# Tuning an antibody against a yeast Arf-GAP domain

A glutamine sits on a helix at the heart of this binding site, offering an amide that can both give and accept hydrogen bonds. Around it lie hydrophobic side chains and charges of both signs. The target is the Arf-GAP domain of ADP-ribosylation factor GTPase-activating protein effector protein 2 from Saccharomyces cerevisiae, and the binder is an antibody Fv. Nothing here comes from measurement; every structure and outcome is predicted.

The target: KKALSALLRDPGNSHCADCKAQLHPRWASWSLGVFICIKCAGIHRSLGTHISKVKSVDLDTWKEEHLVKLIQFKNNLRANSYYEATLADELKQRKITDTSSLQNFIKNKYEYKKWIGDLSSIE

The starting design: VH: EVQLVESGGGLVQPGGSLRLSCAASGFDFDIFDMNWVRQAPGKGLEWVGQIRNKPDGYTTHYAESVKGRFTISRDDSKNSLYLQMNSLKTEDTAVYYCARGYTFLGIKIDYWGQGTTVTVSS VL: DIVMTQTPLSLSVTPGQPASISCKSSQSLLNDYGIEQLNWVLQKPGQSPQRLIYEGDERASGVPDRFSGSGSGTDFTLKISRVEAEDVGVYYCMQGLEGATFGQGTKLEIK

The two are predicted to dock like this:
Amino acid sequence: KKALSALLRDPGNSHCADCKAQLHPRWASWSLGVFICIKCAGIHRSLGTHISKVKSVDLDTWKEEHLVKLIQFKNNLRANSYYEATLADELKQRKITDTSSLQNFIKNKYEYKKWIGDLSSIE
Amino acid sequence: EVQLVESGGGLVQPGGSLRLSCAASGFDFDIFDMNWVRQAPGKGLEWVGQIRNKPDGYTTHYAESVKGRFTISRDDSKNSLYLQMNSLKTEDTAVYYCARGYTFLGIKIDYWGQGTTVTVSS
Amino acid sequence: DIVMTQTPLSLSVTPGQPASISCKSSQSLLNDYGIEQLNWVLQKPGQSPQRLIYEGDERASGVPDRFSGSGSGTDFTLKISRVEAEDVGVYYCMQGLEGATFGQGTKLEIK
């Protein structure tokens, strides 16, 4: 729990990894290593646990195994340098509010891995 | 589950070289930091060094006692960790453990292998 | 260099009785995030080391709740509420803040 609180204090986690809203996300995909808002968490669940496994920061029990990938990325900006490596720069920070557009974006990002780079590209 | 198997230990003369290997399985190797820890006969544990994961750029860190003589490397495609030991001294005689970990403003070691024995003797 | 000092170096305990091991560091192990970089490791006779406690007070998976860690800064304690025969071995504290450094070990025996 202490490590989770420390990660969330990182400014790179002030925005949801997917919709880019500055809402200080309280959910995470622990299998993908990103912090996300409740709306995006719902969309992650629709992809299936073979793609994304989510937990609530506030409501769920966390074990060390659920923290490792979040720790290795350190924050959403670093995680997105991997998952959104080839996404056009002007789109990387664009807030997505339309639900249909967000569902499509998340599916492309994690299920189809449309913009994924190499782990060595993380900065 | 998580398995770490060291190999390559043996008898070597002072001044010689030896290369240790560690085969990893049961986890996503490329997102973990990897460590070498040794234990001289009848003595306590001594951290030798670590190599950071791929996201952290594979940076290496060493204990002062081995700096300049030992080199840690990894091959993520083979799930393998290596320790190249040069200019060996009798003080390097120990069981060498491969150890998995991660770093969050500090080193954590969560799994250990069975160890491989290195004897440096005339 | 951070020096880790354990006391006692040897401990004999009657089964069912508590045990306490002290670990002192030469400097604070609190990181910038407020997390203690202190770990406890057990090496049972003839076995590889295994982690017991991380971050000062967090039990590793599978470690019985009779083991507890406490302390902060430079002073840390590992407690076993009721020692069992399987707890025999050498206990090490380890700092992880600057490289890693182990204490000299505390041998636990059953009397």
């Amino acid at each position: 729990k202490k490590a989770l609180s420390a990660l969330l204090r990182d400014p790179g986690n002030s925005h949801c990894a997917d919709c880019k809203a500055q809402l200080h996300p309280r959910w995470a995909s622990w299998s993908l290593g990103v912090f996300i808002c409740i709306k995006c968490a719902g969309i992650h669940r629709s992809l299936g646990t073979h793609i994304s496994k989510v937990k609530s920061v506030d409501l769920d029990t966390w074990k060390e195994e659920h923290l490792v990938k979040l720790i290795q990325f350190k924050n959403n900006l670093r995680a997105n340098s991997y998952y959104e490596a080839t996404l056009a720069d002007e789109l990387k920070q664009r807030k997505i509010t339309d639900t249909s557009s967000l569902q499509n974006f998340i599916k492309n990002k994690y299920e189809y891995k449309k913009w994924i780079g190499d782990l060595s590209s993380i900065e | 589950e998580v398995q770490l198997v060291e190999s390559g230990g043996g008898l070597v003369q002072p001044g010689g070289s030896l290369r240790l290997s560690c085969a990893a399985s049961g986890f996503d190797f490329d997102i973990f930091d990897m460590n070498w820890v040794r234990q001289a006969p009848g003595k306590g544990l001594e951290w030798v060094g670590q190599i950071r994961n791929k996201p952290d750029g594979y940076t290496t860190h060493y204990a002062e006692s081995v700096k300049g003589r030992f080199t840690i490397s990894r091959d993520d495609s083979k799930n393998s960790l290596y320790l190249q030991m040069n200019s060996l001294k009798t003080e390097d005689t120990a069981v060498y453990y491969c150890a998995r970990g991660y770093t969050f403003l500090g080193i954590k070691i969560d799994y250990w292998g069975q160890g491989t024995t290195v004897t440096v003797s005339s | 260099d951070i020096v880790m000092t354990q006391t006692p170096l040897s401990l004999s305990v009657t089964p069912g009785q508590p045990a306490s091991i002290s670990c002192k560091s030469s400097q604070s192990l609190l990181n910038d995030y407020g997390i203690e970089q202190l770990n406890w490791v057990l090496q049972k006779p003839g076995q590889s080391p295994q982690r017991l406690i991380y971050e000062g007070d967090e039990r590793a998976s599978g470690v019985p709740d009779r083991f507890s860690g406490s302390g902060s800064g430079t002073d840390f304690t590992l407690k076993i509420s009721r020692v069992e025969a399987e707890d025999v071995g050498v206990y090490y504290c380890m700092q992880g803040l600057e490289g890693a450094t182990f204490g000299q070990g505390t041998k636990l025996e059953i009397k």

Numbering runs sequentially along each chain. Antibody residues are marked VH or VL, and unmarked residues belong to the target. Each variant builds on the running best, initially the starting design.

## 1. CDR-H2 and the VL loops

Do VH R52→Q, VH P55→F, VL Y33→F and VL E58→D damage binding? They do; predicted binding suffers badly, and the starting design stays.

VH P55 had rested against target L119 and I122, and VL Y33 against A6, while the other two had no stable contact. The variant has no reliable docked position, so the blame cannot be assigned.

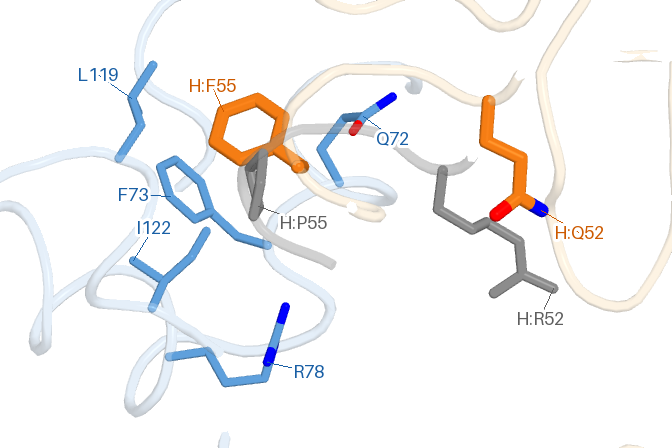
VH P55→F and VH R52→Q near target Q72, F73, R78, L119 and I122, with old side chains gray, new ones orange and target residues blue. Only one of the repeated predictions is pictured each time, with dashes for its possible hydrogen bonds; the text goes by what most predictions agree on, which may be fewer bonds.

## 2. A longer acid in CDR-L1

Is there any binding benefit from VL D32→E? No benefit and no harm are predicted, so it is not kept.

Neither acid holds on to the target. Elsewhere, hydrogen bonds to Q72 disappear while packing against Q72 and R9 appears, perhaps an even trade.

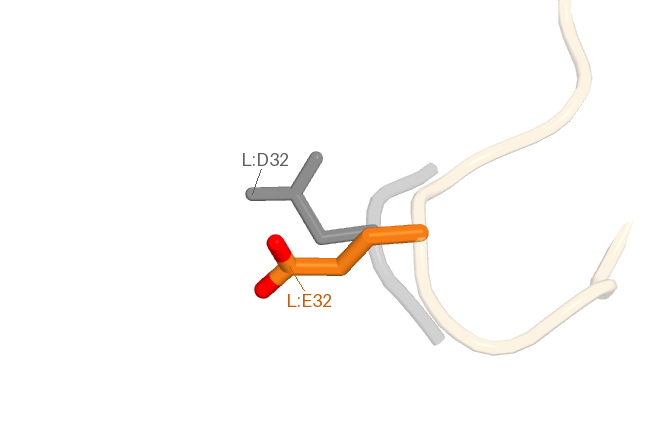
VL D32→E, with no target residue near enough to draw.

## 3. Lysine to arginine in CDR-H2

Is VH K54→R neutral as far as binding goes? Yes, in the prediction, and the lysine stays.

Both side chains form a salt bridge with target D118 and lie against L119 and S120. Either long, positive residue seems able to do this job.

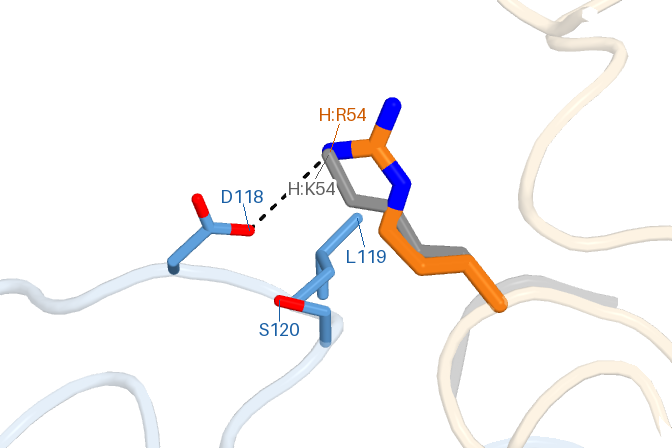
VH K54→R beside target D118, L119 and S120.

## 4. CDR-H1 and CDR-H3 together

Do VH D30→M, VH I31→N and VH T103→I raise, lower or preserve binding? They sharply lower predicted binding and are dropped.

Originally, VH D30 touches L119, VH T103 grazes I71, and VH I31 leans on K69 while its backbone hydrogen-bonds to Q72. No convincing complex emerges afterward, leaving the cause unclear.

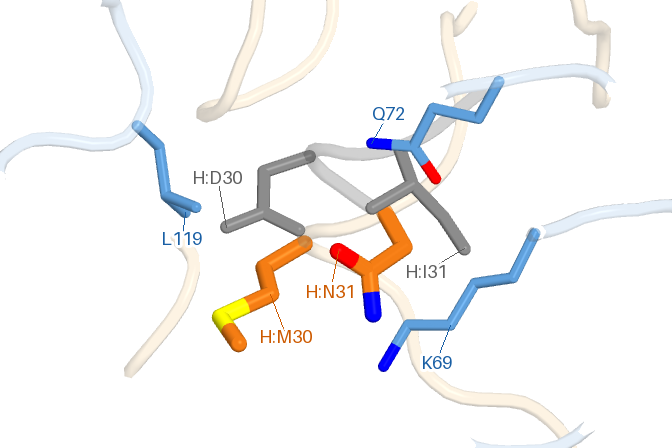
VH I31→N and VH D30→M with target K69, Q72 and L119.

## 5. A framework tyrosine

Does VL Y54→N damage binding? It does, severely in the model, so the tyrosine stays.

Though a framework residue, VL Y54 lays its ring against target E64. With asparagine, the antibody cannot be placed confidently. The small amide probably cannot cover the same surface or support the neighboring loops as well.

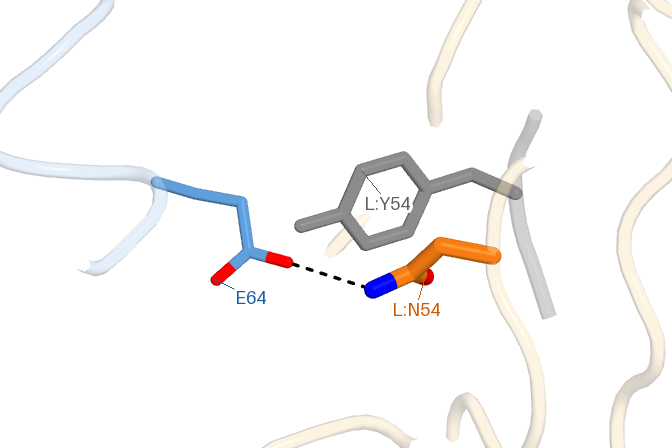
VL Y54→N next to target E64.

## 6. CDR-H2 and CDR-H3 together

Does binding gain from VH P55→V, VH D56→S, VH G101→T and VH F104→L? No. The set is a major predicted liability and is discarded.

Serine cannot reproduce the salt bridges from VH D56 to K74 and R78. Leucine offers less surface than VH F104, which covers A3, A6, L7 and I71. Those losses could matter, but so could the other mutations, and there is no dependable structure to settle it.

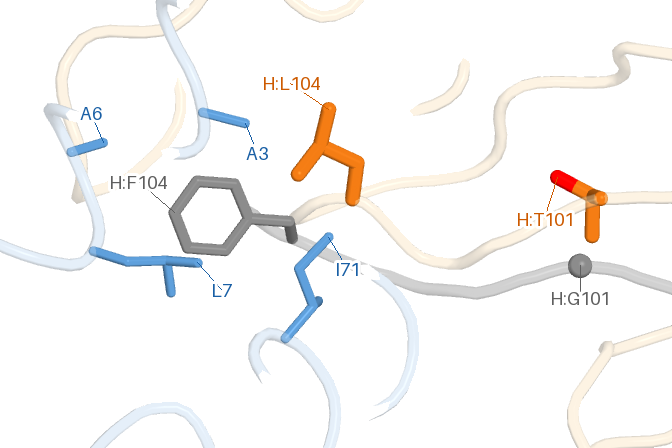
VH F104→L and VH G101→T with target A3, A6, L7 and I71.

## 7. Two lysines and a tyrosine

Are VH N53→K, VL D32→Y and VL Y54→K neutral together? No, they are predicted to be highly detrimental, and none is kept.

The docking becomes uncertain. VH N53 had hydrogen-bonded to Q72, and VL D32 had no regular partner. Removing the VL Y54 ring from E64 may be explanation enough, given variant 5.

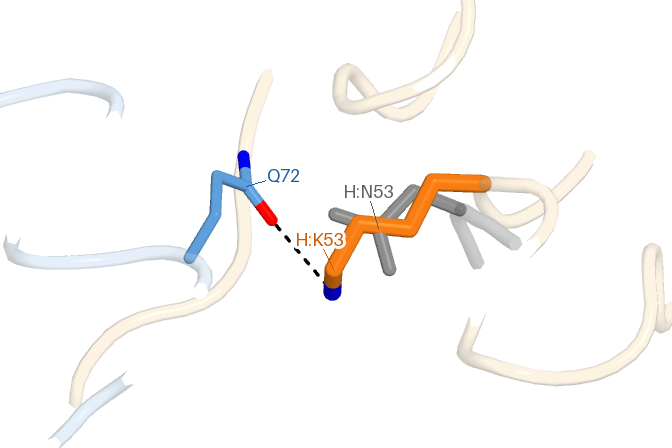
VH N53→K beside target Q72.

## 8. A glycine in CDR-H3

Does VH G101→L raise, lower or preserve binding? It lowers computed binding steeply, so the starting design remains the running best.

Glycine only brushes Q72, and the leucine version finds no clear way to sit on the target. There may be no room for a side chain, or the loop may need glycine's backbone freedom. Either would also fit the threonine in variant 6.

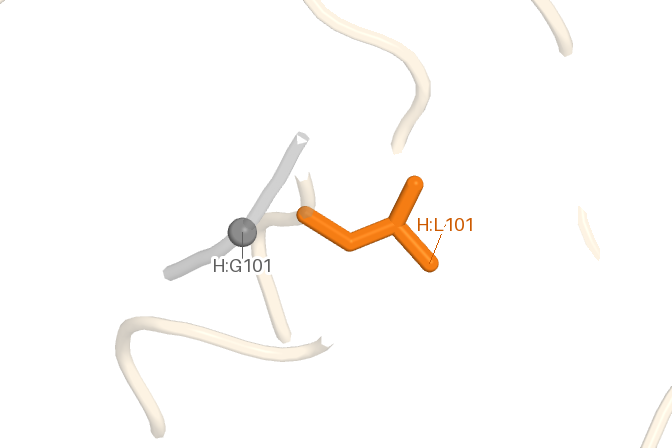
VH G101→L, with no target residue in drawing range.

## 9. A hydroxyl in CDR-L1

Does VL Y33→F hurt binding? It does; predicted binding falls a long way, and the mutation is rejected.

Tyrosine sits against A6, and removing only its hydroxyl leaves the complex unresolved. That packing contact does not explain so large an effect. Still, this mutation alone could account for variant 1.

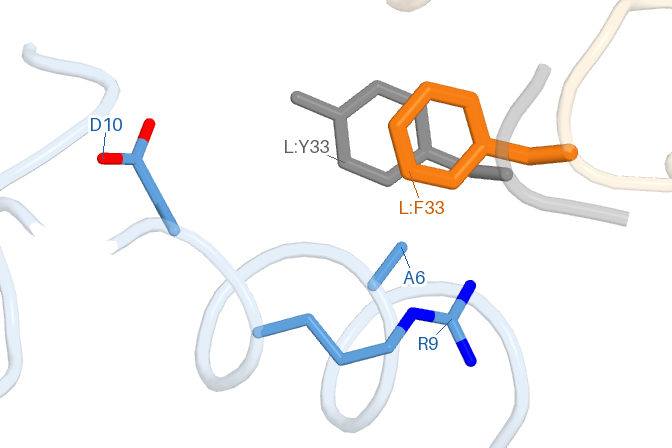
VL Y33→F near target A6, R9 and D10.

## 10. Rings and a serine in VH

Is there any benefit from VH F32→Y, VH N53→S and VH P55→F? Yes, a large predicted benefit, and this becomes the running best.

Where proline touched L119 and I122, VH F55 spreads across K69, Q72, F73 and L119. VH Y32 still meets V68, and VH S53 only skims Q72. Nearby, VH D33 gains a hydrogen bond to Q72 and VH I31 picks up V68, although the salt bridges to D118 and R78 vanish.

A broad ring suits this patch of aromatic and aliphatic surface and plausibly drives the gain, but the three mutations are not separated here.

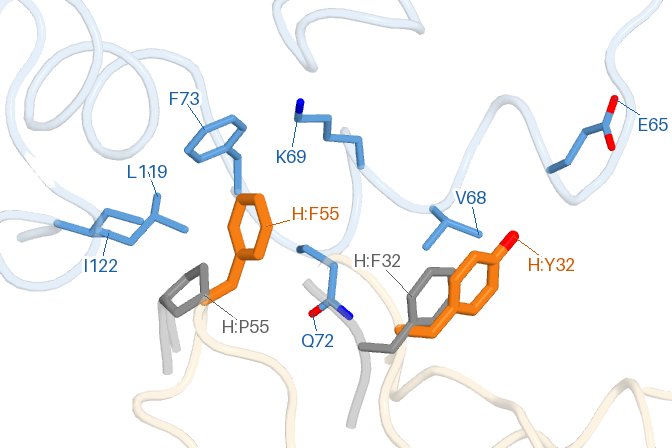
VH P55→F and VH F32→Y among target E65, V68, K69, Q72, F73, L119 and I122.

## 11. Rearranging acids and glycines

Is the combination of VH L105→G, VH D110→S, VL G34→D and VL E36→D neutral? Not quite; it is slightly beneficial in the model, and all four carry forward.

VH D110 had put a negative charge close to target E64, so uncharged serine probably eases repulsion. The other three positions have no lasting target contact before or after. VH S53 also gains a hydrogen bond to Q72.

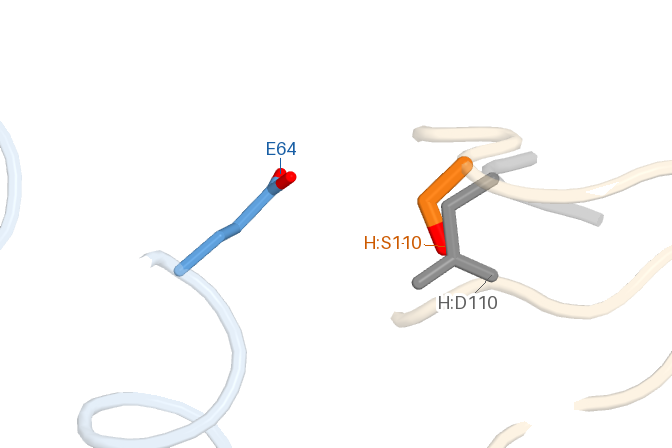
VH D110→S near target E64.

## 12. Two reversions and an aspartate

Do VH Y32→F, VH S53→D and VH S110→D raise, lower or preserve binding? They greatly lower predicted binding and are set aside.

VH F32 retains V68, but VH D53 touches Q72 without serine's hydrogen bond. VH I31 and VH D33 lose their bonds to Q72 too, and VH D110 again faces E64. A disrupted glutamine network plus renewed repulsion is a reasonable reading.

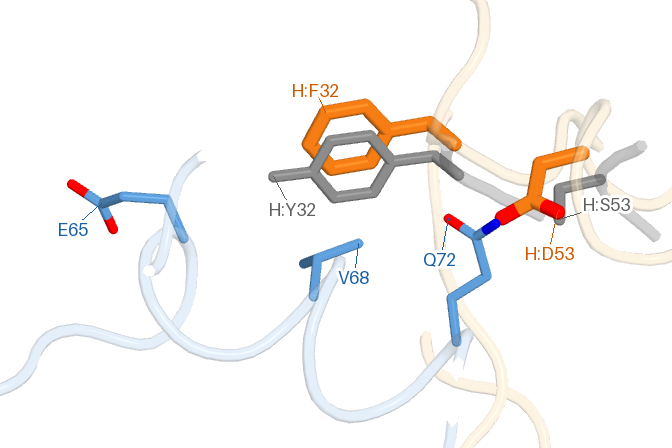
VH Y32→F and VH S53→D with target E65, V68 and Q72.

## 13. More negative charge at the edge

Do VH G105→D, VH K108→S and VL Q37→E damage binding? They do; modelled binding suffers, and the running best stands.

Only VH position 108 touches the target, faintly, at E64. Yet the hydrogen bond from VH S53 to Q72, the salt bridge from VH D56 to K74 and the backbone bond from VL E55 to K2 all disappear. The more negative loops may shift, making the effect indirect.

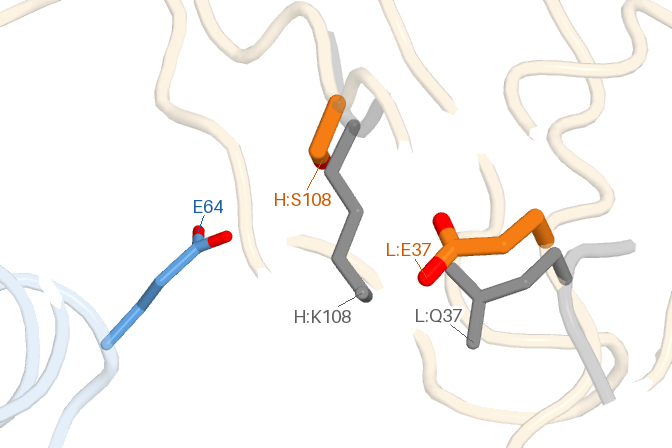
VH K108→S and VL Q37→E with target E64.

## 14. A tryptophan in CDR-L1

Does binding benefit from VL I35→W? The prediction shows neither gain nor harm, so isoleucine stays.

Tryptophan keeps the contact with K2 and extends to A6, while VL E58 pairs with K1. However, VH S53 loses its bond to Q72 and VL Y54 slips off E64. The extra bulk appears to redistribute contacts without a net gain.

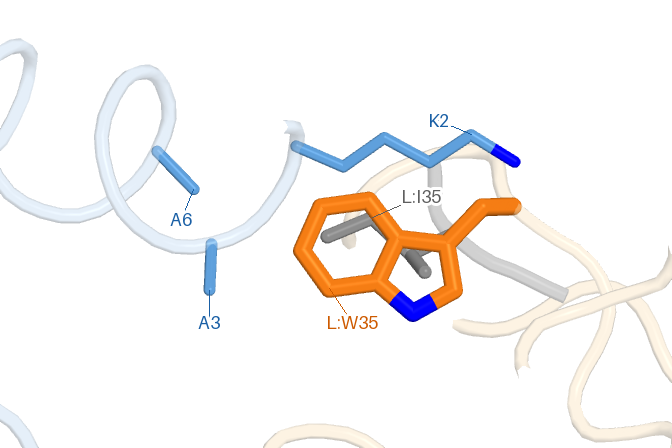
VL I35→W beside target K2, A3 and A6.

## 15. Four peripheral positions

Are VH G57→N, VH G105→R, VH K108→I and VL D34→E neutral for binding? Yes, they are predicted to be, and none is adopted.

VH N57 just reaches S120 and E123, VH I108 still only grazes E64, and the other two stay unengaged. A new salt bridge from VL E58 to K2 may offset VH D56 approaching the similarly charged E123.

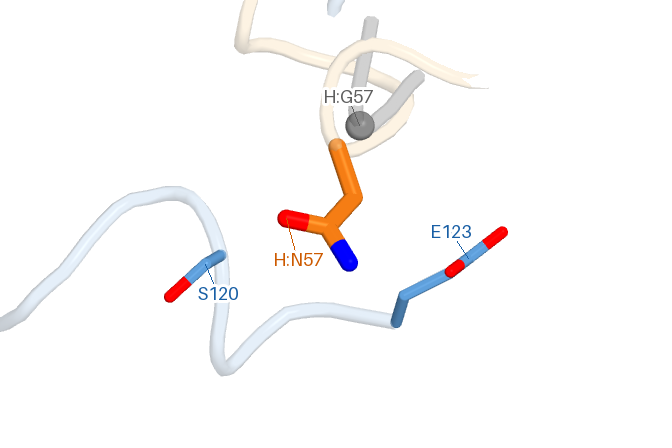
VH G57→N near target S120 and E123.

## 16. A serine in CDR-L2

Does VL A60→S raise, lower or preserve binding? It raises predicted binding slightly and joins the running best.

Neither alanine nor serine makes a consistent target contact, so the interface does not explain this small gain.

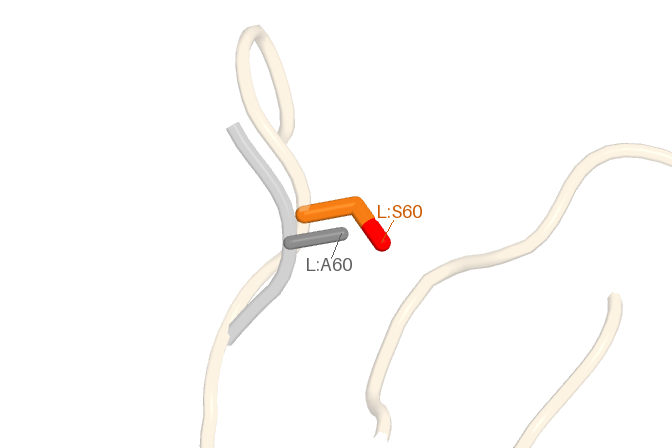
VL A60→S, with no target residue close enough to show.

## 17. A threonine in CDR-H1

Does VH I31→T damage binding? It doesn't; predicted binding is stable, though the mutation is not kept.

Side-chain packing moves from V68 to K69, while the hydrogen bond to Q72 survives. That bond uses the antibody's backbone, which may be why either of these branched residues serves.

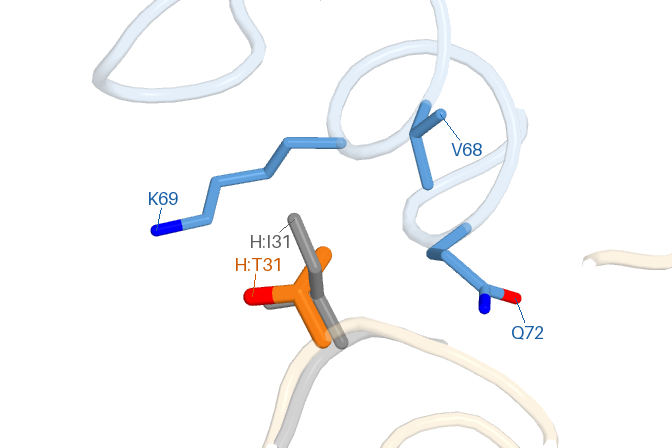
VH I31→T with target V68, K69 and Q72.

## 18. Two glutamates and two glycine swaps

Is anything gained from VH G57→N, VL D32→E, VL Y33→E and VL G56→A? No. They are a slight predicted liability and are left out.

VL E33 keeps tyrosine's contact with A6 and adds a salt bridge to R9, while the other mutated residues make little or no contact. VL E58 also pairs with K2, but VH S53 loses its bond to Q72. Exposed salt bridges often earn little because water competes for both charges, which may apply here.

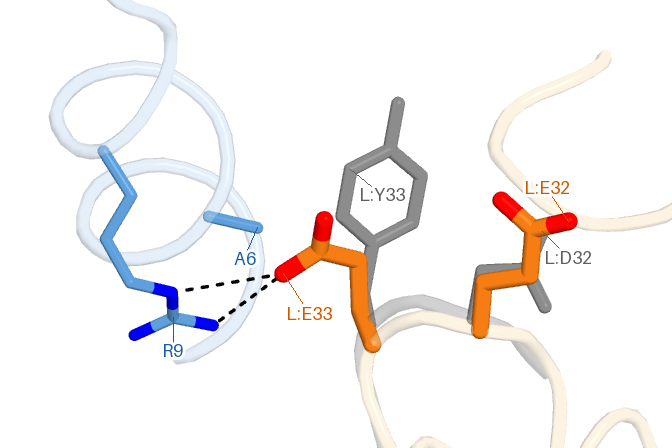
VL Y33→E and VL D32→E near target A6 and R9.

## 19. Three loops at once

Are VH K108→I, VL Y33→F and VL E58→D neutral together? Yes, computed binding is about the same, and the running best is unchanged.

VL D58 forms salt bridges with K1 and K2, where glutamate hardly reached K2. VH I108 brushes E64. Against this, VH R52 nears the positive K74 and VH S53 loses its Q72 bond. VL F33 still rests on A6, so the damage in variant 9 apparently depends on the surrounding sequence.

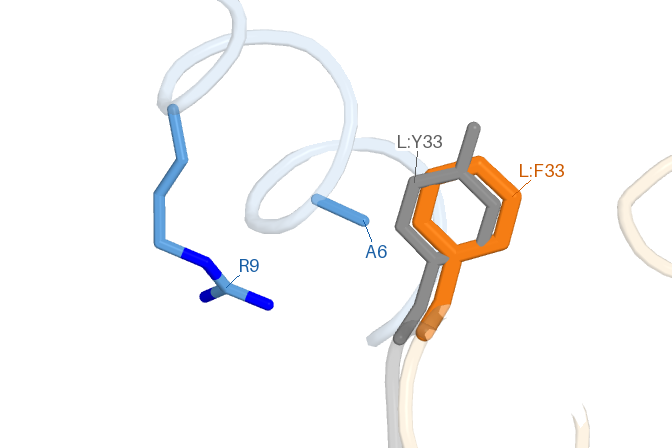
VL Y33→F beside target A6 and R9.

## What this target wants

The best design overall is variant 16, which also carries the mutations of variants 10 and 11. Its interface is confidently modelled, and its predicted binding is far better than the starting design's.

Its sequence: VH: EVQLVESGGGLVQPGGSLRLSCAASGFDFDIYDMNWVRQAPGKGLEWVGQIRSKFDGYTTHYAESVKGRFTISRDDSKNSLYLQMNSLKTEDTAVYYCARGYTFGGIKISYWGQGTTVTVSS VL: DIVMTQTPLSLSVTPGQPASISCKSSQSLLNDYDIDQLNWVLQKPGQSPQRLIYEGDERSSGVPDRFSGSGSGTDFTLKISRVEAEDVGVYYCMQGLEGATFGQGTKLEIK

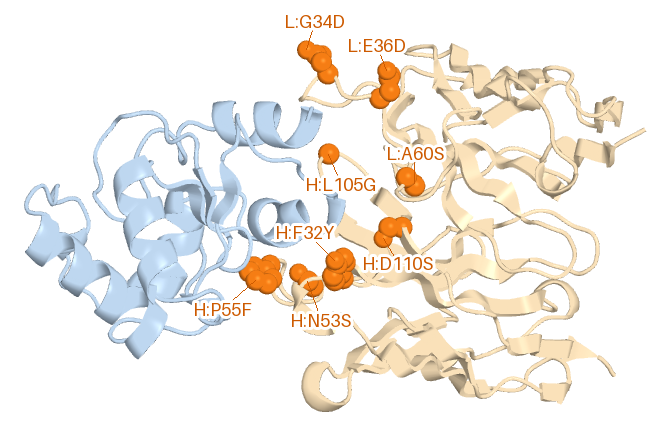
The final complex, with the target pale blue, the binder pale orange and side chains that differ from the start as orange spheres.

The predictions favor surrounding target Q72 with hydrogen-bond partners: the VH I31 backbone, VH D33 and a small, neutral VH S53. The serine's bond can disappear with little predicted cost, whereas the variant that loses the whole network fares badly.

They also favor aromatic side chains around that center. VH F55 covers K69, Q72, F73 and L119, VH Y32 and VH Y102 meet V68, and VH F104 spans A3, A6, L7 and I71. At the edges, the favored charges are complementary, with VH D56 facing K74, VL R51 facing E64 and VL D57 facing K2.

The predictions argue against bulk at VH G101 and against losing the ring of VL Y54, and tyrosine is the safer choice at VL position 33. More tentatively, since these mutations come in groups, they disfavor charged residues at VH position 53 and an acid at VH position 110, next to target E64.